Antibody mutations against an adenosylcobinamide kinase

A loop tyrosine, touched by several heavy-chain side chains at once, marks this site on the bifunctional adenosylcobinamide kinase/adenosylcobinamide-phosphate guanylyltransferase of Metabacillus fastidiosus. Hydrophobic loop residues and glutamate-bearing helices make up much of the remaining surface.

Target sequence: MHFVCGGAFQGKKKWVKSFYKLDDEQCRCFNGYSELVFPDLSSCNGIVIIEGIEMMIQSFGSVNARQEFRSILEQWMDWILSSVQNKLIIIGCEIGMGIVPLEKENRVWRDIVGWCYQDIAARASRVDKVWCGLAERLK

Starting antibody Fv: VH: EVQLVQSGAEVKKPGASVKVSCKASGYIFIYYYIHWVRQAPGQGLEWIGGILALVDVTVYRRKFQGRVTMTADTSTSTVYMELSSLRSEDTAVYYCARLRLGIGFNVWGQGTLVTVSS VL: DVQVTQSPSSLSASVGDRVTITCRSSQSLRSLNKRNPLSWYLHKPGKAPQLLIYEASNRASGVPDRFSGSGSGTDFTLTISSLQPEDFATYYCMQYRSYPITFGQGTKVEIK

The two are predicted to dock like this:
Amino acid sequence: MHFVCGGAFQGKKKWVKSFYKLDDEQCRCFNGYSELVFPDLSSCNGIVIIEGIEMMIQSFGSVNARQEFRSILEQWMDWILSSVQNKLIIIGCEIGMGIVPLEKENRVWRDIVGWCYQDIAARASRVDKVWCGLAERLK
Amino acid sequence: EVQLVQSGAEVKKPGASVKVSCKASGYIFIYYYIHWVRQAPGQGLEWIGGILALVDVTVYRRKFQGRVTMTADTSTSTVYMELSSLRSEDTAVYYCARLRLGIGFNVWGQGTLVTVSS
Amino acid sequence: DVQVTQSPSSLSASVGDRVTITCRSSQSLRSLNKRNPLSWYLHKPGKAPQLLIYEASNRASGVPDRFSGSGSGTDFTLTISSLQPEDFATYYCMQYRSYPITFGQGTKVEIK
């Protein structure tokens, strides 16, 4: 599993496609900014890109959100292990860099996203941060 | 407190355009979708589309594609919905609503009546 | 597109009655972790819609215990266990499994 993070508009998806030398037909892409639910990968084969993971995480309430996300990660990891052809790339936008939000709801969401990102990074074989189209490998 | 406050009622002629505003407060504006839902007289609720300012993404219902434009002004935390080539069947109350995935529309604006009459 | 259809279109009831409204989806709404992205709204003339139930069965904050939701996949139910005077309104189900987001046609609950 490859985790790619960075700010909005930093070219994360373009970098991923260049890094793996992919065109639009060589991968299945799920866009968390236009999808309403977490994708079930069981019917997919090959390379899957999930972008906007922070928006999909927003679908959880505050109670048990991290555990619900860990359950999803388990299902995706099982999918990765089901075939040597399966590769998952997760792209997430960095949330709440700098000032702590005043609203309780946004503080809770930022914390949940942060914890979920830790859980992704812990399970990923590779982690990169992208800034202005340039990647720094972190793991 | 999360609030959505909409602009006032509008009266338009067929063929004109209308631009309705929705000002958000009480949360970080760019992190949540704002959607638009309308209700024509004697009809049910109809989803129009939505916008997410974080990544400048819009989604429109196919029947409105080409007639609707949604924009966001992050400096004022305001979403605009512009509907062009107005017809009498576009007469409706237009609501903005904040979407939270996994829940649906938990916060709504007060509604804006748009009347299209000759 | 996913369509949701409510039944009945209207009903008449008295205060204290048990009311049941059904919502049927043209496709299964079931998603990962057995979630069912279906919500129920209450709508009164001159007011914005109010969220009652989300994920088929969860009451929204501040919604009285007399409201409950059930169902999964394609068949869903809103139940009002003991109708109160403020419950006379139009009720909508809404699917948010996939775009376009779609509402049922509504169920008007009127005083008998």

All structures and binding effects here are computed rather than measured, and may be mistaken. The prefixes H: and L: mark the antibody's heavy and light chains, and unprefixed residues belong to the target. Numbering runs sequentially along each chain. Each design is built on and compared with the best so far, called the reference, which begins as the starting antibody.

1. What does L:L32I, in CDR-L1, do to binding? Prediction: It is predicted to boost binding, and this design becomes the reference. The leucine rests against loop residues Phe38, Pro39 and Asp40, while isoleucine trades Pro39 for Gln75 on a helix. Next door, L:Asn33 moves a hydrogen bond from Gln75 to Glu68, and H:Tyr32 gains contact with Glu105. Branching closer to the backbone may fit better between loop and helix.

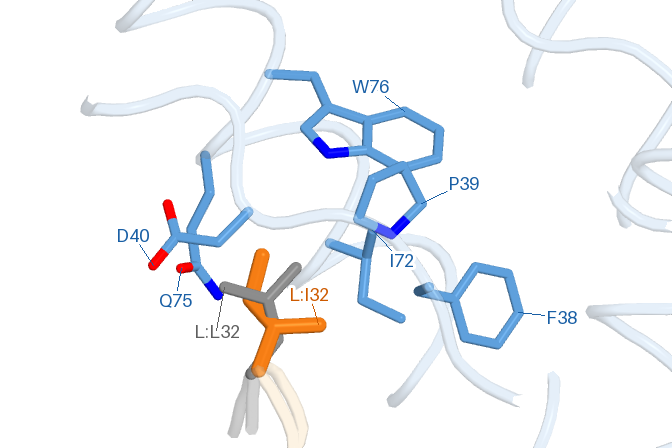
L:L32I, with the old side chain gray, the new one orange, and target residues Phe38, Pro39, Asp40, Ile72, Gln75 and Trp76 blue. The close-ups each come from a single predicted structure, whose polar contacts are dashed; some don't hold up in repeat predictions, and the text doesn't count them.

2. How does H:Y31H + H:V55Y, spanning CDR-H1 and CDR-H2, fare? Prediction: Predicted affinity falls, so the reference stays. H:His31 keeps the backbone hydrogen bond to Gln58 and contact with Trp109, but loses Ile95 and the bond to the Gly96 backbone. H:Tyr55 adds Ala8, Cys93 and a hydrogen bond with Glu54 to the valine's contact with Tyr33. The losses may outweigh the gains, though neither mutation is tested alone.

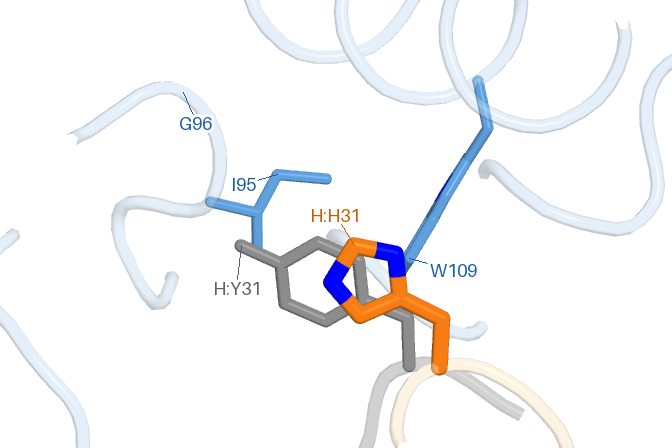
H:Y31H beside the target's Ile95, Gly96 and Trp109.

3. What follows when L:N33F puts an aromatic ring in CDR-L1? Prediction: The mutation is predicted to diminish binding and is dropped. Phenylalanine lies against Ile72 and Gln75 but cannot make the asparagine's hydrogen bond to Glu68. L:Arg35 gains contact with Phe60, while H:Arg100 loses its bond to that residue's backbone and L:Ile32 leaves Gln75. A polar side chain seems better suited beside the glutamate.

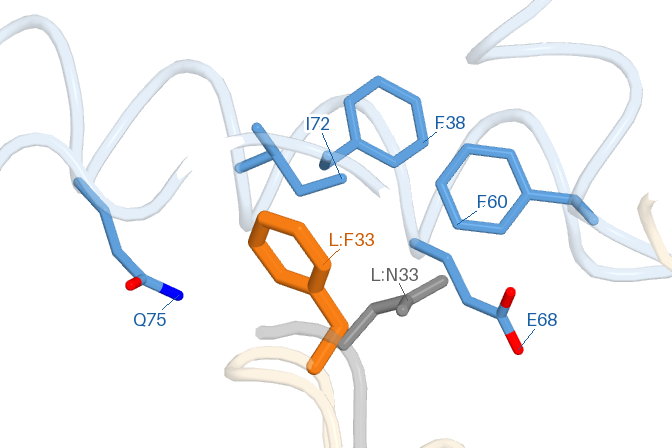
L:N33F among the target's Phe38, Phe60, Glu68, Ile72 and Gln75.

4. What is the effect of L:S31M in the same loop? Prediction: Predicted affinity falls sharply, and serine is retained. The small serine sits against Val37, whereas the methionine design cannot be placed reliably on the target. A long side chain may not fit here, but there are no dependable contacts to confirm that.

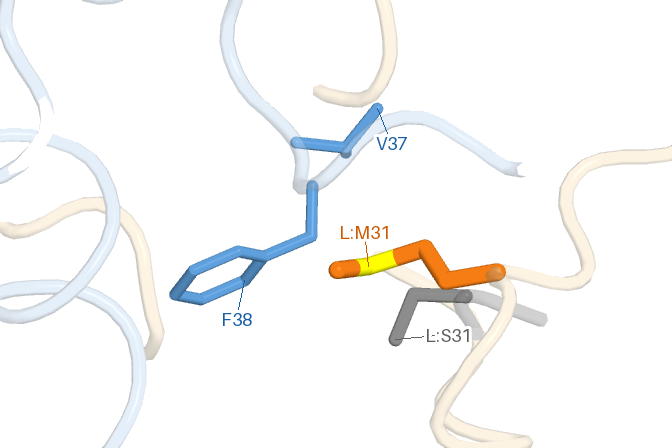
L:S31M next to the target's Val37 and Phe38.

5. Does swapping isomers with H:I28L, in CDR-H1, matter? Prediction: Predicted affinity is essentially unchanged, and the reference stands. Both side chains touch Pro101 and Asn106. They share a size and a hydrophobic character, and this patch appears indifferent to where they branch.

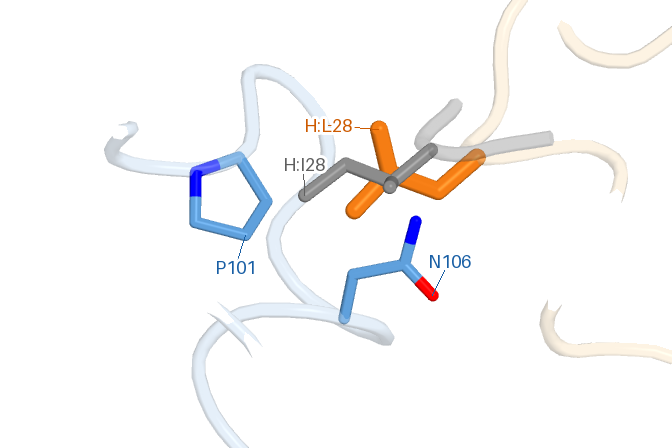
H:I28L with the target's Pro101 and Asn106.

6. What comes of adding a side chain to CDR-H1 through H:G26Y? Prediction: Predicted affinity holds level, so glycine stays. Tyrosine only grazes Glu103, as glycine does. H:Tyr33 gains a hydrogen bond to the Gly32 backbone, without evident benefit. Extra bulk at this edge of the interface seems to find little to rest on.

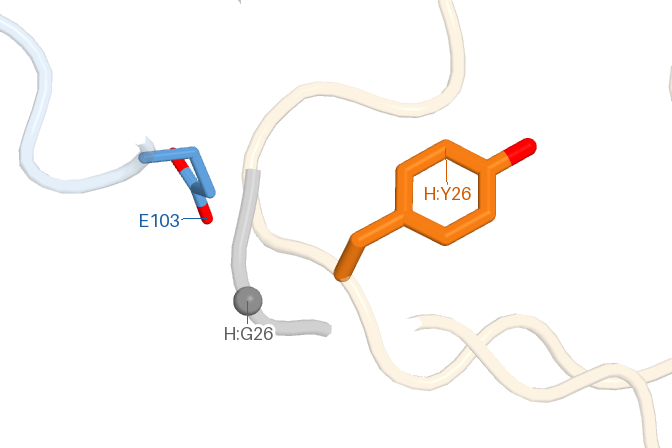
H:G26Y near the target's Glu103.

7. How does H:Y31W + L:I32L compare with the reference? Prediction: The pair is predicted to diminish binding and is set aside. Tryptophan spreads across Ile95, Gly96, Pro101, Asn106, Trp109 and Arg110, but lacks the tyrosine's hydrogen bond to the Gly96 backbone. The light-chain mutation undoes design 1 and its contact changes. That reversal alone could explain the result, leaving tryptophan's own effect uncertain.

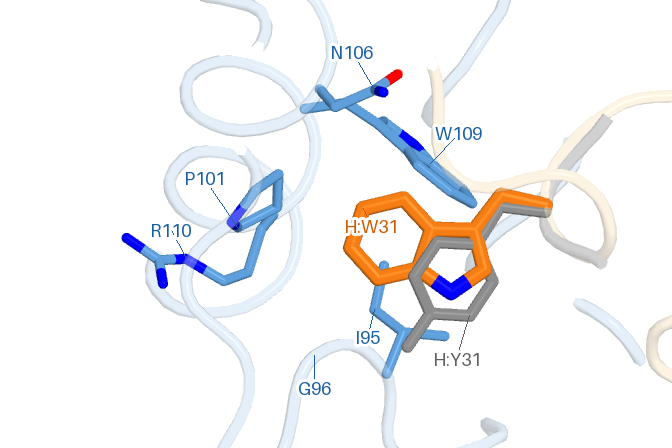
H:Y31W with the target's Ile95, Gly96, Pro101, Asn106, Trp109 and Arg110.

8. What happens with H:R100G + L:Y99R, in CDR-H3 and CDR-L3? Prediction: Predicted affinity falls, and neither mutation is kept. Glycine gives up the salt bridge to Glu105 and the hydrogen bond to the Phe60 backbone. L:Arg99 retains the tyrosine's contacts with Ser34 and Leu36 and bonds to the Ser34 backbone, but heavy-chain contacts with Tyr33 and Leu36 are lost. A more flexible CDR-H3 or a charge beside hydrophobic Leu36 could be responsible.

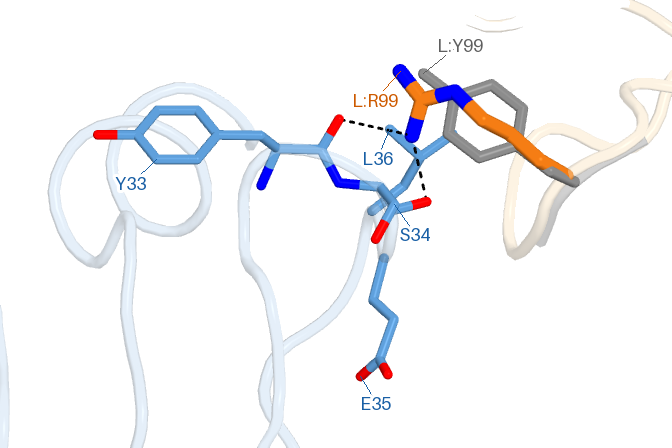
L:Y99R along the target's Tyr33, Ser34, Glu35 and Leu36.

9. What happens with H:L101R + L:R97Y, in those same loops? Prediction: Predicted affinity rises, and both mutations enter the reference. H:Leu101 offers only nonpolar contact with Leu36 and Ser59. Arginine lies along Met55, Gln58 and Ser59 and hydrogen-bonds to the backbones of Gly32, Glu35 and Met55, a natural role for a long side chain tipped with donors. L:Tyr97 touches Val37 like its predecessor. The new bonds plausibly outweigh contacts lost with Tyr33 and Phe60, although this design does not separate the mutations.

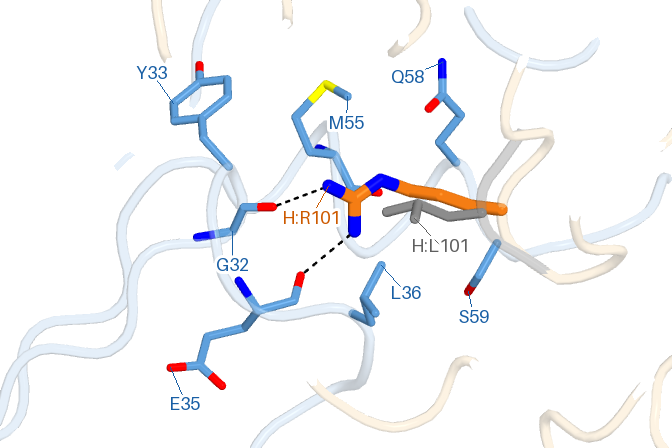
H:L101R amid the target's Gly32, Tyr33, Glu35, Leu36, Met55, Gln58 and Ser59.

10. How does binding respond to H:R100H in CDR-H3? Prediction: Predicted affinity hardly moves, and arginine remains. Histidine merely brushes Gln58 and Glu105, where arginine makes a hydrogen bond to the backbone and a salt bridge, respectively. That bridge appears dispensable here, perhaps because H:Arg98 also pairs with Glu105.

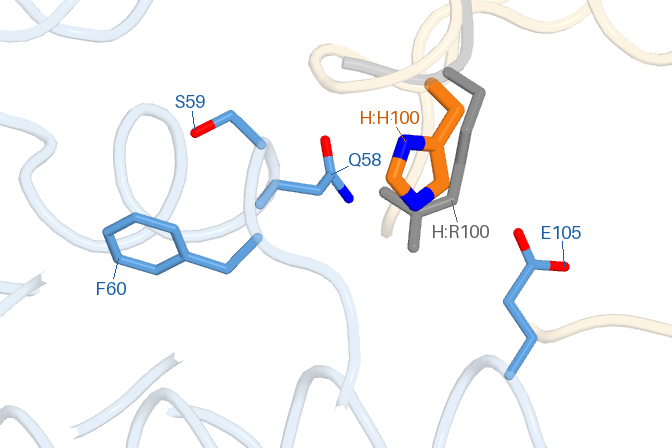
H:R100H beside the target's Gln58, Ser59, Phe60 and Glu105.

11. What does L:R30Y + L:Y99T do across CDR-L1 and CDR-L3? Prediction: It is predicted to diminish binding, leaving the reference as it is. Neither residue at L:30 engages the target consistently. L:Thr99 bonds to the Ser34 backbone but gives up the ring's packing against Ser34 and Leu36. Other contacts form with Phe9 and Leu36, while CDR-L1 loses hydrogen bonds to Glu68 and Gln75. The missing ring is a plausible cause, though an indirect effect from L:30 is also possible.

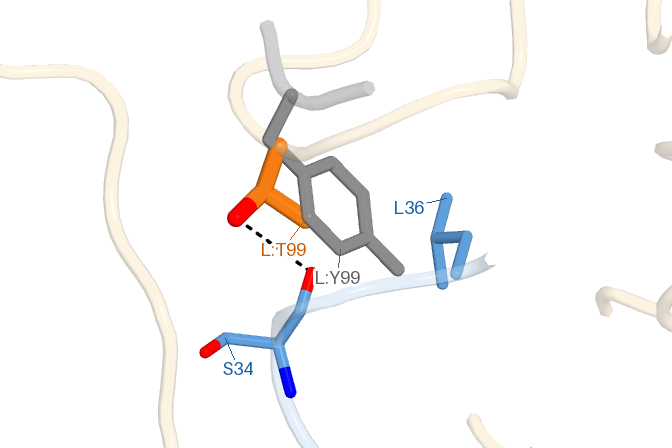
L:Y99T with the target's Ser34 and Leu36.

12. What if L:Y99F removes only the hydroxyl? Prediction: There is no appreciable change in predicted affinity, and tyrosine stays. Phenylalanine covers Ser34 and Leu36 in the same way, suggesting that the ring supplies the useful contact and the hydroxyl adds little.

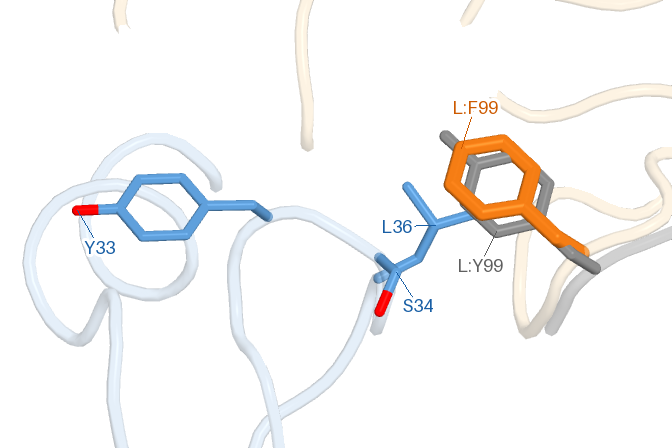
L:Y99F against the target's Tyr33, Ser34 and Leu36.

13. Where does H:Y32A + L:R35M, in CDR-H1 and CDR-L1, lead? Prediction: Predicted affinity falls steeply, and the design is discarded. Alanine loses the tyrosine's contacts with Gln58, Glu105 and Asn106, including a hydrogen bond to Asn106. Uncharged methionine forfeits the salt bridge to Glu68 and just skims Ser59, and L:Asn33 also lets go of Glu68. Weakening separate patches at once may explain the size of the drop, but each mutation's share is unknown.

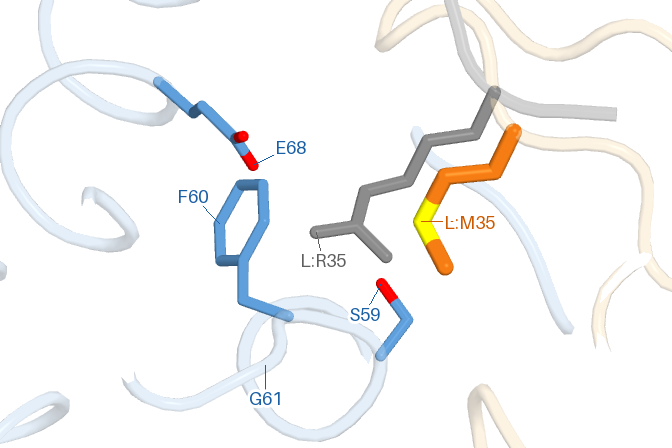
L:R35M near the target's Ser59, Phe60, Gly61 and Glu68.

14. How do the positive charges of H:Y32R + L:N33K affect binding? Prediction: They are predicted to diminish it greatly and are not carried forward. In the reference, H:Tyr32 touches Glu105 and L:Asn33 bonds to Glu68, so basic replacements might look complementary. Yet no trustworthy arrangement of the complex emerges, and contacts cannot explain the result. A nearby opposite charge is apparently not enough.

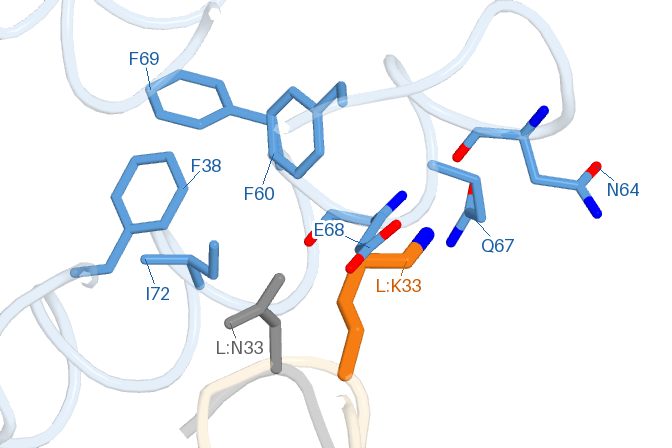
L:N33K overlaid on the reference's pose, with target residues including Phe60, Asn64, Gln67, Glu68 and Ile72.

15. What results from H:L54Y + H:V57T in CDR-H2? Prediction: The pair is predicted to boost binding, making this design the reference. Leucine only grazes Phe9 and Tyr33. Tyrosine settles against Tyr33, Glu54, Met55 and Cys93 and hydrogen-bonds to Glu54, its ring and hydroxyl suiting a largely nonpolar patch with an acidic partner. H:Thr57 makes faint contact with Tyr33, where valine has no lasting contact. Tyrosine is the likelier contributor, though it is not tested alone.

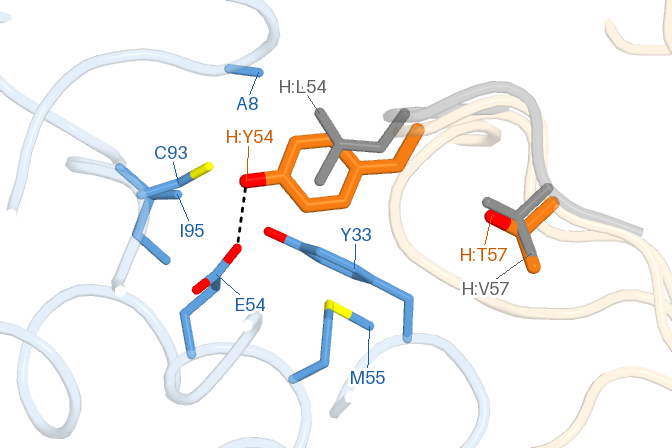
H:L54Y + H:V57T with the target's Ala8, Tyr33, Glu54, Met55, Cys93 and Ile95.

16. What does an aromatic ring do in CDR-H3 with H:R101F? Prediction: Predicted affinity falls, so arginine is kept. Phenylalanine preserves contact with Met55, Gln58 and Ser59 and adds Leu36, but cannot bond to the backbones of Gly32, Glu35 and Met55. Together with design 9, this suggests that the position benefits from hydrogen-bond donors beyond what hydrophobic bulk provides.

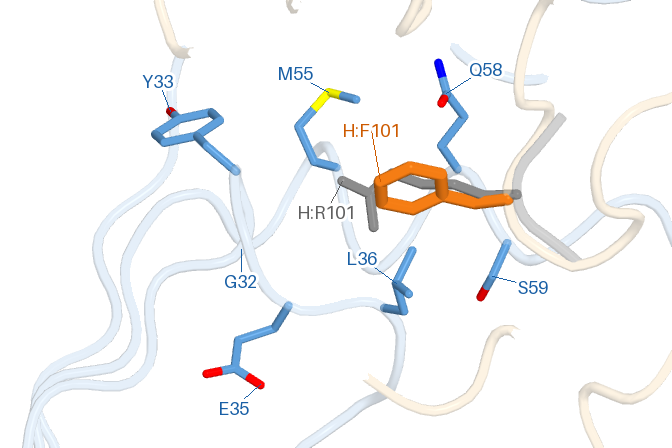
H:R101F amid the target's Gly32, Tyr33, Glu35, Leu36, Met55, Gln58 and Ser59.

The best overall is design 15, which carries H:L54Y + H:V57T + H:L101R + L:L32I + L:R97Y. Its predicted affinity is far above that of the starting antibody, and its interface is modelled with confidence.

Final sequence: VH: EVQLVQSGAEVKKPGASVKVSCKASGYIFIYYYIHWVRQAPGQGLEWIGGILAYVDTTVYRRKFQGRVTMTADTSTSTVYMELSSLRSEDTAVYYCARLRRGIGFNVWGQGTLVTVSS VL: DVQVTQSPSSLSASVGDRVTITCRSSQSLRSINKRNPLSWYLHKPGKAPQLLIYEASNRASGVPDRFSGSGSGTDFTLTISSLQPEDFATYYCMQYYSYPITFGQGTKVEIK

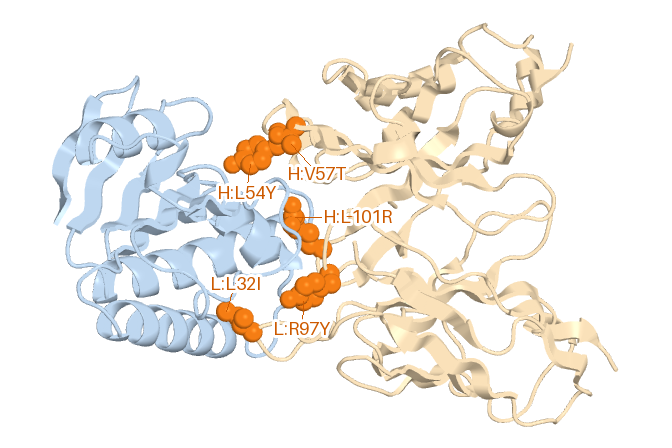
The whole final complex, with the target pale blue, the antibody pale orange and side chains that differ from the start as orange spheres.

The predictions favor a binder that surrounds the target's Tyr33 and Met55 with both packing and hydrogen bonds. H:Tyr33, H:Leu52 and H:Val55 cover the target tyrosine, a tyrosine at H:54 reaches Glu54, and an arginine at H:101 bonds to the backbone of both loop and helix. Tyrosines at H:31 and H:32 extend the interface to Gln58, Glu105 and Trp109.

On the light chain, they favor a small residue at L:31, isoleucine at L:32, an aromatic ring at L:99, and L:Asn33 with L:Arg35 facing Glu68. The substitutions tried singly at H:26, H:28 and H:100 make little predicted difference.

The predictions argue against methionine at L:31 and against replacing the hydrogen-bonding side chains at L:33 or H:101 with phenylalanine. Above all, they disfavor changing H:Tyr32 together with either partner of Glu68, even when the new charges look complementary.